# Designing a minibinder against an HTH AsnC-type protein

The surface this binder covers has two parts: an exposed β-strand edge and, beside it, a helical face mixing hydrophobic and charged side chains. It belongs to an HTH AsnC-type domain-containing protein, and the binder is a 71-residue miniprotein. All the structures here are computed, so every effect on binding is a prediction, not a measurement.

Target sequence: MSKKALKKSLDNVDQRILSLLQENGALSNAELGDSLSMSVTPCWRRRKKLEEEGVIIGYQANLDRKQLGYDVLAFVQVRFGQHTAEDPDLFDKKMLDLPQILLCHKVTGEADYILMVVAEDLEAYGKFVEDVLRKQPGIISIQSSLSLREVKHIYKIPI

Starting binder: HEEDKEVREVEIVRGSISFRIRLVLGDDGSASITILLRDDDDDSDDEDWREAWRQVVPTIRAFLEEIKRRQ

The binder's third strand pairs with the target's edge, with I33, I35 and L37 making backbone hydrogen bonds to target L146, S144 and I142. The binder's helix lies across the target's helical face, from L122 to K135. Every residue mentioned with a number above 71 is the target's, and the rest are the binder's. Each step modifies the best design so far, called the incumbent, and is compared with it.

Step 1. Is a variant with I to W at position 33 and W to T at position 53 an improvement for binding? Result: No, it is predicted to be a step backward. In the incumbent, I33 pairs with target L146, while W53 on the helix covers Y125 and G126 and hydrogen-bonds to the backbone of L122. The variant cannot be placed reliably on the target. Threonine may be too small to replace that ring, or tryptophan too bulky for the strand.

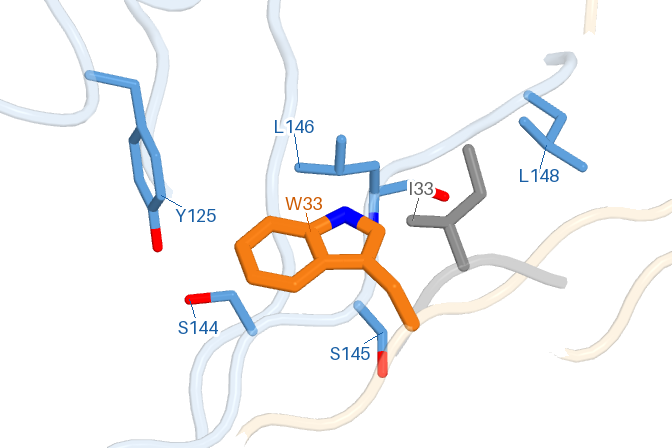
I to W at position 33, laid onto the incumbent's pose near target Y125, L146 and L148, with the old side chain gray, the new one orange and target residues blue. Dashes in these pictures mark polar contacts in a single prediction; only those that persist from model to model count as bonds in the text.

Step 2. Would I to V at position 35 and L to Y at position 37 be a gain or a loss? Result: A predicted gain, and this becomes the incumbent. Both strand positions keep their backbone bonds. The smaller V35 stops resting on target S144 and L146, though binder I60 now reaches L146. Y37 lies against R134 and I142, as leucine did, and binder D39 loses its salt bridge to R134. These contacts offer no obvious reason for the gain.

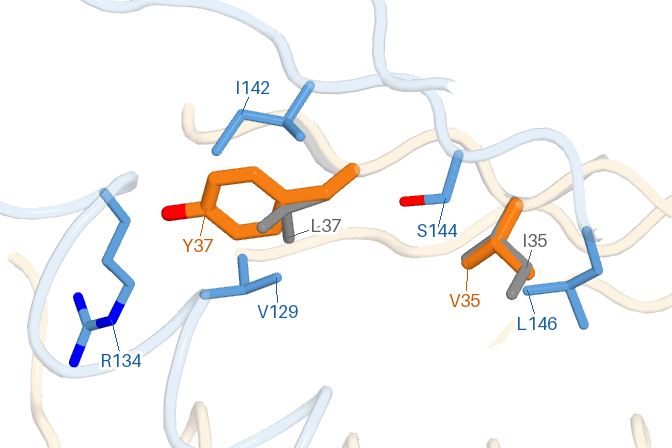
L to Y at position 37 and I to V at position 35, with target R134, I142, S144 and L146.

Step 3. How is binding affected by W to Y at position 49? Result: Positively, in the prediction, and the substitution is carried forward. Tryptophan at this helix position sits against target V129, E130 and R134. Tyrosine keeps all three, adds G126 and hydrogen-bonds to its backbone. Nearby, Y37 gains a hydrogen bond to R134 and D39 recovers its salt bridge. The slimmer ring probably preserves the packing while putting a hydroxyl where the target can use it.

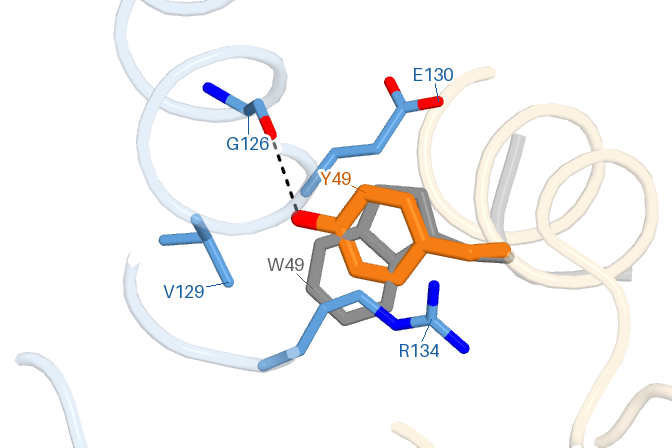
W to Y at position 49, with target G126, V129, E130 and R134.

Step 4. Do L to N at position 36, Y to Q at position 37 and Y to R at position 49 reduce affinity? Result: Yes, predicted affinity drops sharply. N36 still touches target Q143, but Q37 trades its packing against R134 and I142 for a hydrogen bond to E130. R49 keeps only E130 and brings positive charge close to R134, which also loses its bonds to binder S44 and D46. Stripping both rings from around that arginine is a likely cause.

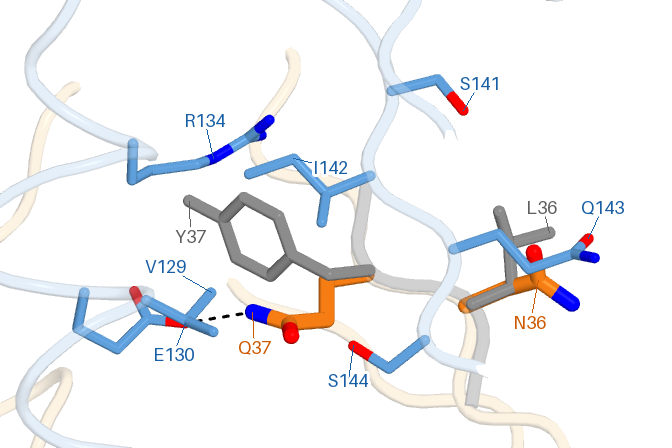
Y to Q at position 37 and L to N at position 36, with target E130, R134, I142 and Q143.

Step 5. Is the variant with S to H at position 44 and Y to Q at position 49 a gain or a loss? Result: Seemingly a large loss in predicted binding. In the incumbent, S44 hydrogen-bonds to target R134 from a loop, and Y49 spans the helical face. Glutamine lacks that broad ring and histidine may not fit where serine does, but without a trustworthy pose these remain guesses.

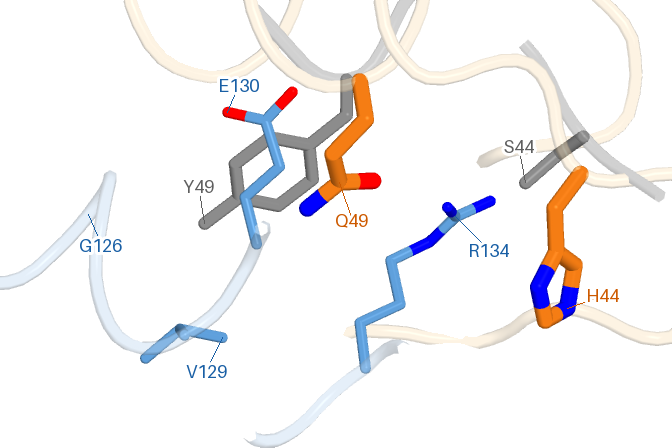
Y to Q at position 49 and S to H at position 44, with target G126, V129, E130 and R134.

Step 6. With L to K at position 36 and S to Y at position 44, would the binder hold on more firmly? Result: No, less firmly, according to the model. K36 leans on target Q143 just as leucine does. Y44 lies against R134 and K135 but gives up serine's hydrogen bond to R134. The lost bond may matter, as may adding a lysine near this positively charged region.

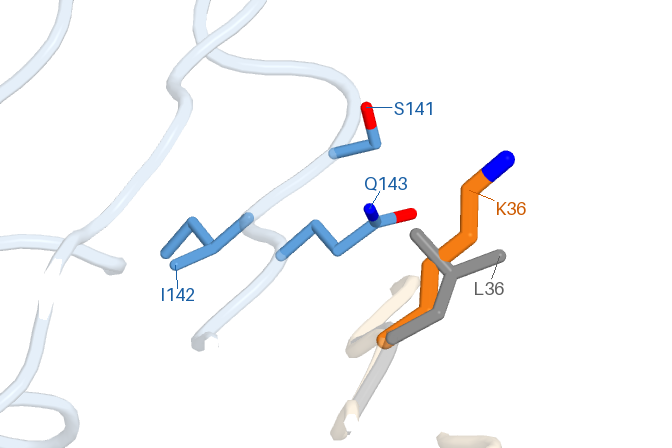
L to K at position 36, with target S141, I142 and Q143.

Step 7. Do Y to V at position 37, R to L at position 50 and V to I at position 57 improve on the incumbent? Result: No, the prediction is a long step backward. V37 keeps only its backbone bond to target I142, apparently too short to pack as tyrosine does. L50 cannot replace arginine's salt bridge to E130, while I57 still meets L122. Y49 loses its bond to G126, and binder R54 takes over the E123 salt bridge from R61. The damage could come from several places.

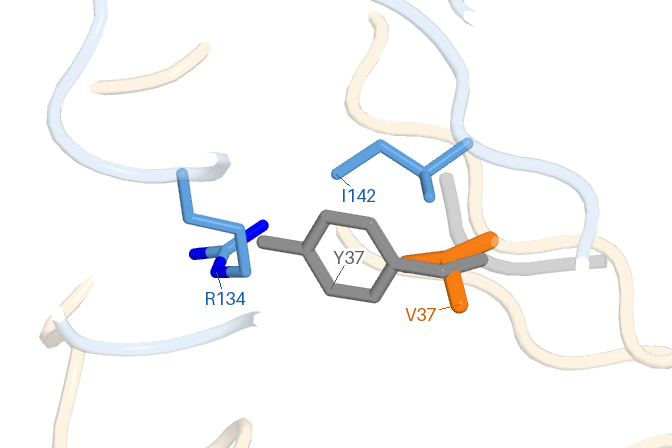
Y to V at position 37, with target R134 and I142.

Step 8. Would Y to W at position 37 be a gain or a loss? Result: A large predicted loss. Tryptophan keeps the backbone bond and the packing against target R134 and I142, and also reaches I139, I140 and S141. It loses tyrosine's hydrogen bond to R134. Touching more of the target does not guarantee a better fit, and the larger ring may crowd the space between strand and helix.

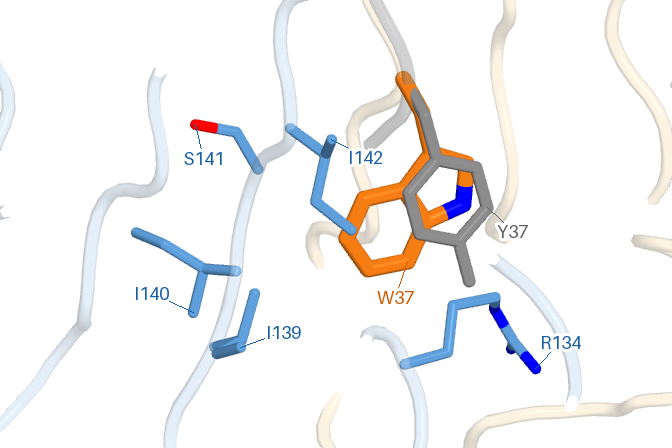
Y to W at position 37, with target R134, I139, I140, S141 and I142.

Step 9. How is binding affected by Y to E at position 37, D to G at position 39 and Y to R at position 49? Result: Very negatively, the model predicts. E37 forms a salt bridge with target R134 but sits near the negative E130. R49 pairs with E130 but approaches the positive K135. G39 exchanges a salt bridge for backbone bonds to R134 and I140, and binder S44 and D46 let go of R134. Where opposite charges lie so close together, new salt bridges seem a poor substitute for ring packing.

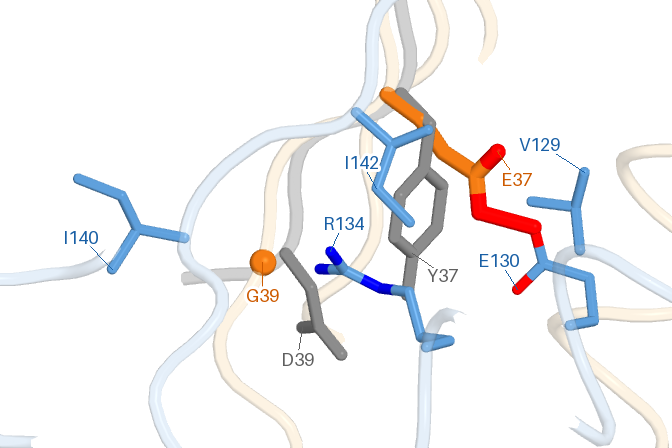
Y to E at position 37 and D to G at position 39, with target E130, R134, I140 and I142.

Step 10. Do V to H at position 35, D to V at position 39 and Y to K at position 49 reduce affinity? Result: Yes, computed affinity falls steeply. No dependable pose emerges. The substitutions put a polar ring into the strand facing target S144, remove an acid that pairs with R134, and replace the tyrosine over V129 with a flexible positive chain. Any of these could contribute.

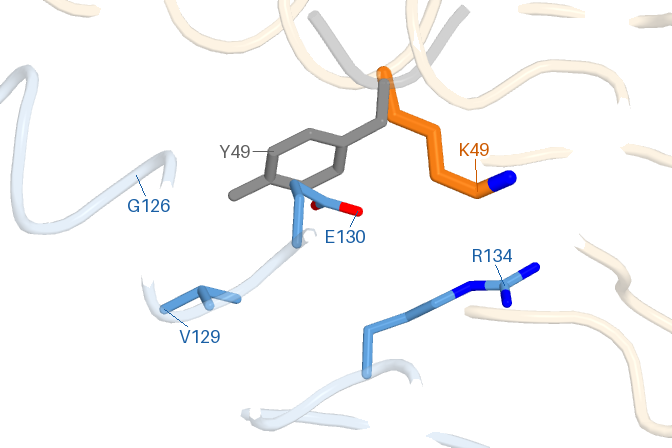
Y to K at position 49, with target G126, V129, E130 and R134.

Step 11. Is the variant with I to T at position 33 and R to Q at position 38 a gain or a loss? Result: Seemingly a heavy loss in modeled binding. I33 both pairs with target L146 and packs against it, whereas T33 retains only a hydrogen bond to its backbone. Q38 settles against S141, which arginine only grazes. Binder T34 shifts from S145 to Q143, and D39 loses its salt bridge. Weaker hydrophobic contact along the strand is a plausible explanation.

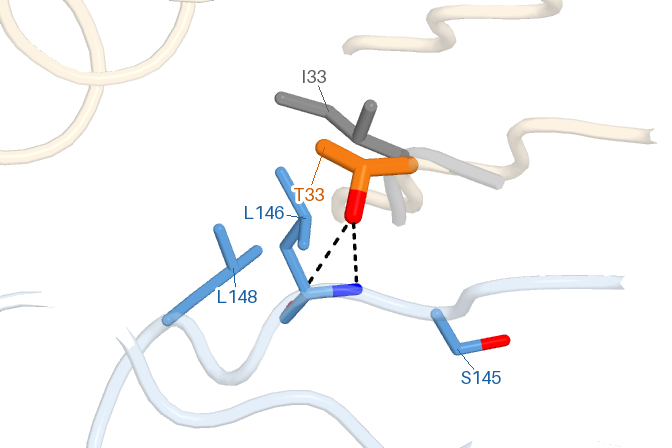
I to T at position 33, with target S145, L146 and L148.

Step 12. With Y to L at position 37, would the binder hold on more firmly? Result: No, it is expected to hold about as firmly, so tyrosine stays. Leucine keeps the backbone bond and the packing against target R134 and I142, while binder W53 gains contact with L122. The hydrogen bond to R134 disappears at no evident cost. Fit seems to matter more here than the hydroxyl, which supports crowding as tryptophan's problem in step 8.

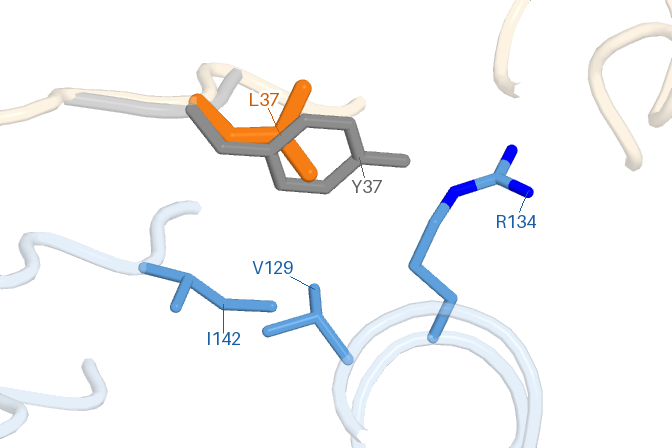
Y to L at position 37, with target V129, R134 and I142.

Step 13. Is V to N at position 57 an improvement for binding? Result: No, it is predicted to be on par, and valine stays. Asparagine swaps hydrophobic contact with target L122 for a hydrogen bond to E123. Binder W53 loses its bond to L122 and its contact with Y125, and R61 loses its salt bridge to E123. The new bond may compensate, or this part of the interface may simply be forgiving.

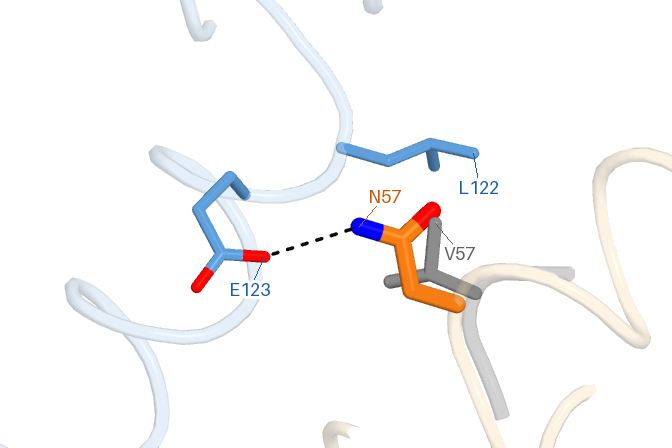
V to N at position 57, with target L122 and E123.

Step 14. Would A to S at position 31, L to I at position 36 and Y to L at position 49 be a gain or a loss? Result: A large predicted loss. The variant's position on the target is uncertain. In the incumbent, A31 only brushes target L148 and L36 rests on Q143, so those substitutions look mild. Suspicion falls on L49, which has neither a ring nor a hydroxyl to offer G126, though it is not tested alone.

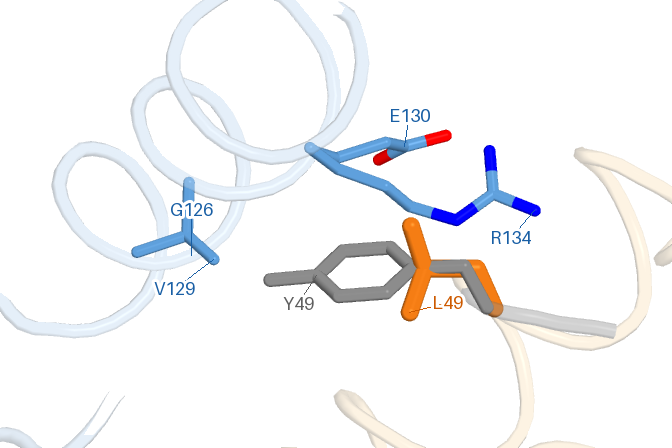
Y to L at position 49, with target G126, V129, E130 and R134.

Step 15. How is binding affected by I to F at position 17, R to M at position 38 and R to N at position 50? Result: Negatively, by a wide predicted margin. Position 17, on the second strand, loses its faint contact with target R134, while M38 rests on S141. N50 still touches E130, but a neutral hydrogen bond replaces the salt bridge. The D39 salt bridge and the bond from Y49 to G126 also vanish, suggesting a looser grip on the helical face.

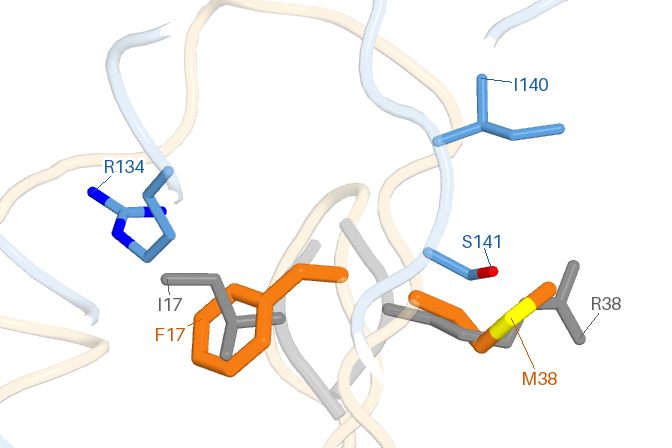
R to M at position 38 and I to F at position 17, with target R134, I140 and S141.

Step 16. Do R to I at position 8, V to I at position 35 and I to V at position 60 reduce affinity? Result: No, predicted affinity increases, and all three join the incumbent. I35 keeps its backbone bond to target S144 and regains side-chain contact with L146. V60 still meets L122, and position 8 stays clear of the target before and after. Both this step and step 2 yield one isoleucine and one valine at 35 and 60, so the pair may share limited room, but no variant isolates that effect.

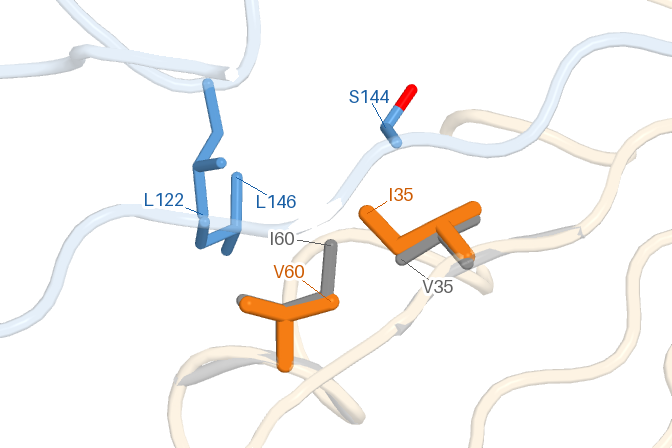
V to I at position 35 and I to V at position 60, with target L122, S144 and L146.

Step 17. Is the variant with D to K at position 27 and S to A at position 32 a gain or a loss? Result: Seemingly neither; the prediction is a wash, and the incumbent stands. Loop position 27 has no stable contact with the target whichever charge it carries. A32 just skims target L148, probably too lightly to matter.

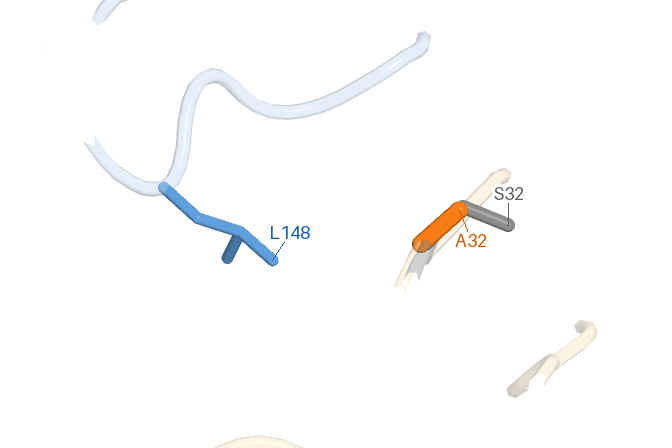
S to A at position 32, with target L148.

The best design is the one from step 16. It has a confidently modeled interface and is predicted to bind far better than the start, from which it differs by I8, Y37, Y49 and V60.

Final binder: HEEDKEVIEVEIVRGSISFRIRLVLGDDGSASITILYRDDDDDSDDEDYREAWRQVVPTVRAFLEEIKRRQ

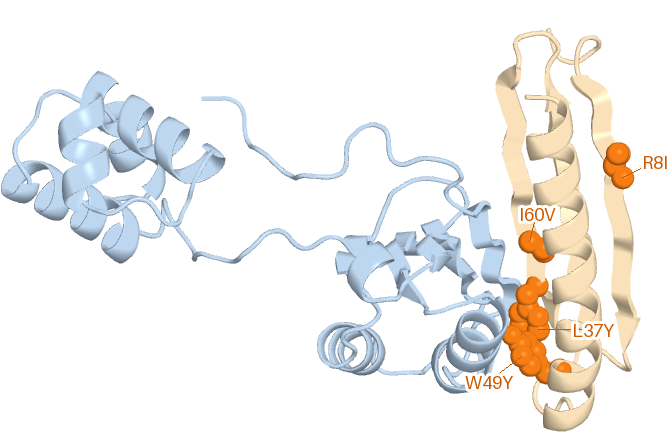
The final complex, with the target pale blue, the binder pale orange and side chains that differ from the start as orange spheres.

So what does this target want? The predictions favor a strand that pairs with target L146, S144 and I142 through binder positions 33, 35 and 37. Isoleucine serves at 33 and 35. Position 37 needs enough bulk to pack against R134 and I142 without crowding: tyrosine and leucine both suit it, tryptophan does not, and variants carrying smaller or more polar residues there fare badly.

On the helical face, the predictions favor tyrosine at 49, covering V129, E130 and R134 and bonding to the G126 backbone. Every variant without an aromatic residue there is predicted to be far worse, although each has other substitutions too. The best design also keeps W53 over Y125 and G126, V60 against L122, S44 bonded to R134, and salt bridges from D46 to R134 and K135 and from R50 to E130. Position 57 tolerates a polar residue, and 27 and 32 appear to matter little. The main things to avoid are overfilling position 37 and trading the packing around target R134 for charged or flexible polar side chains.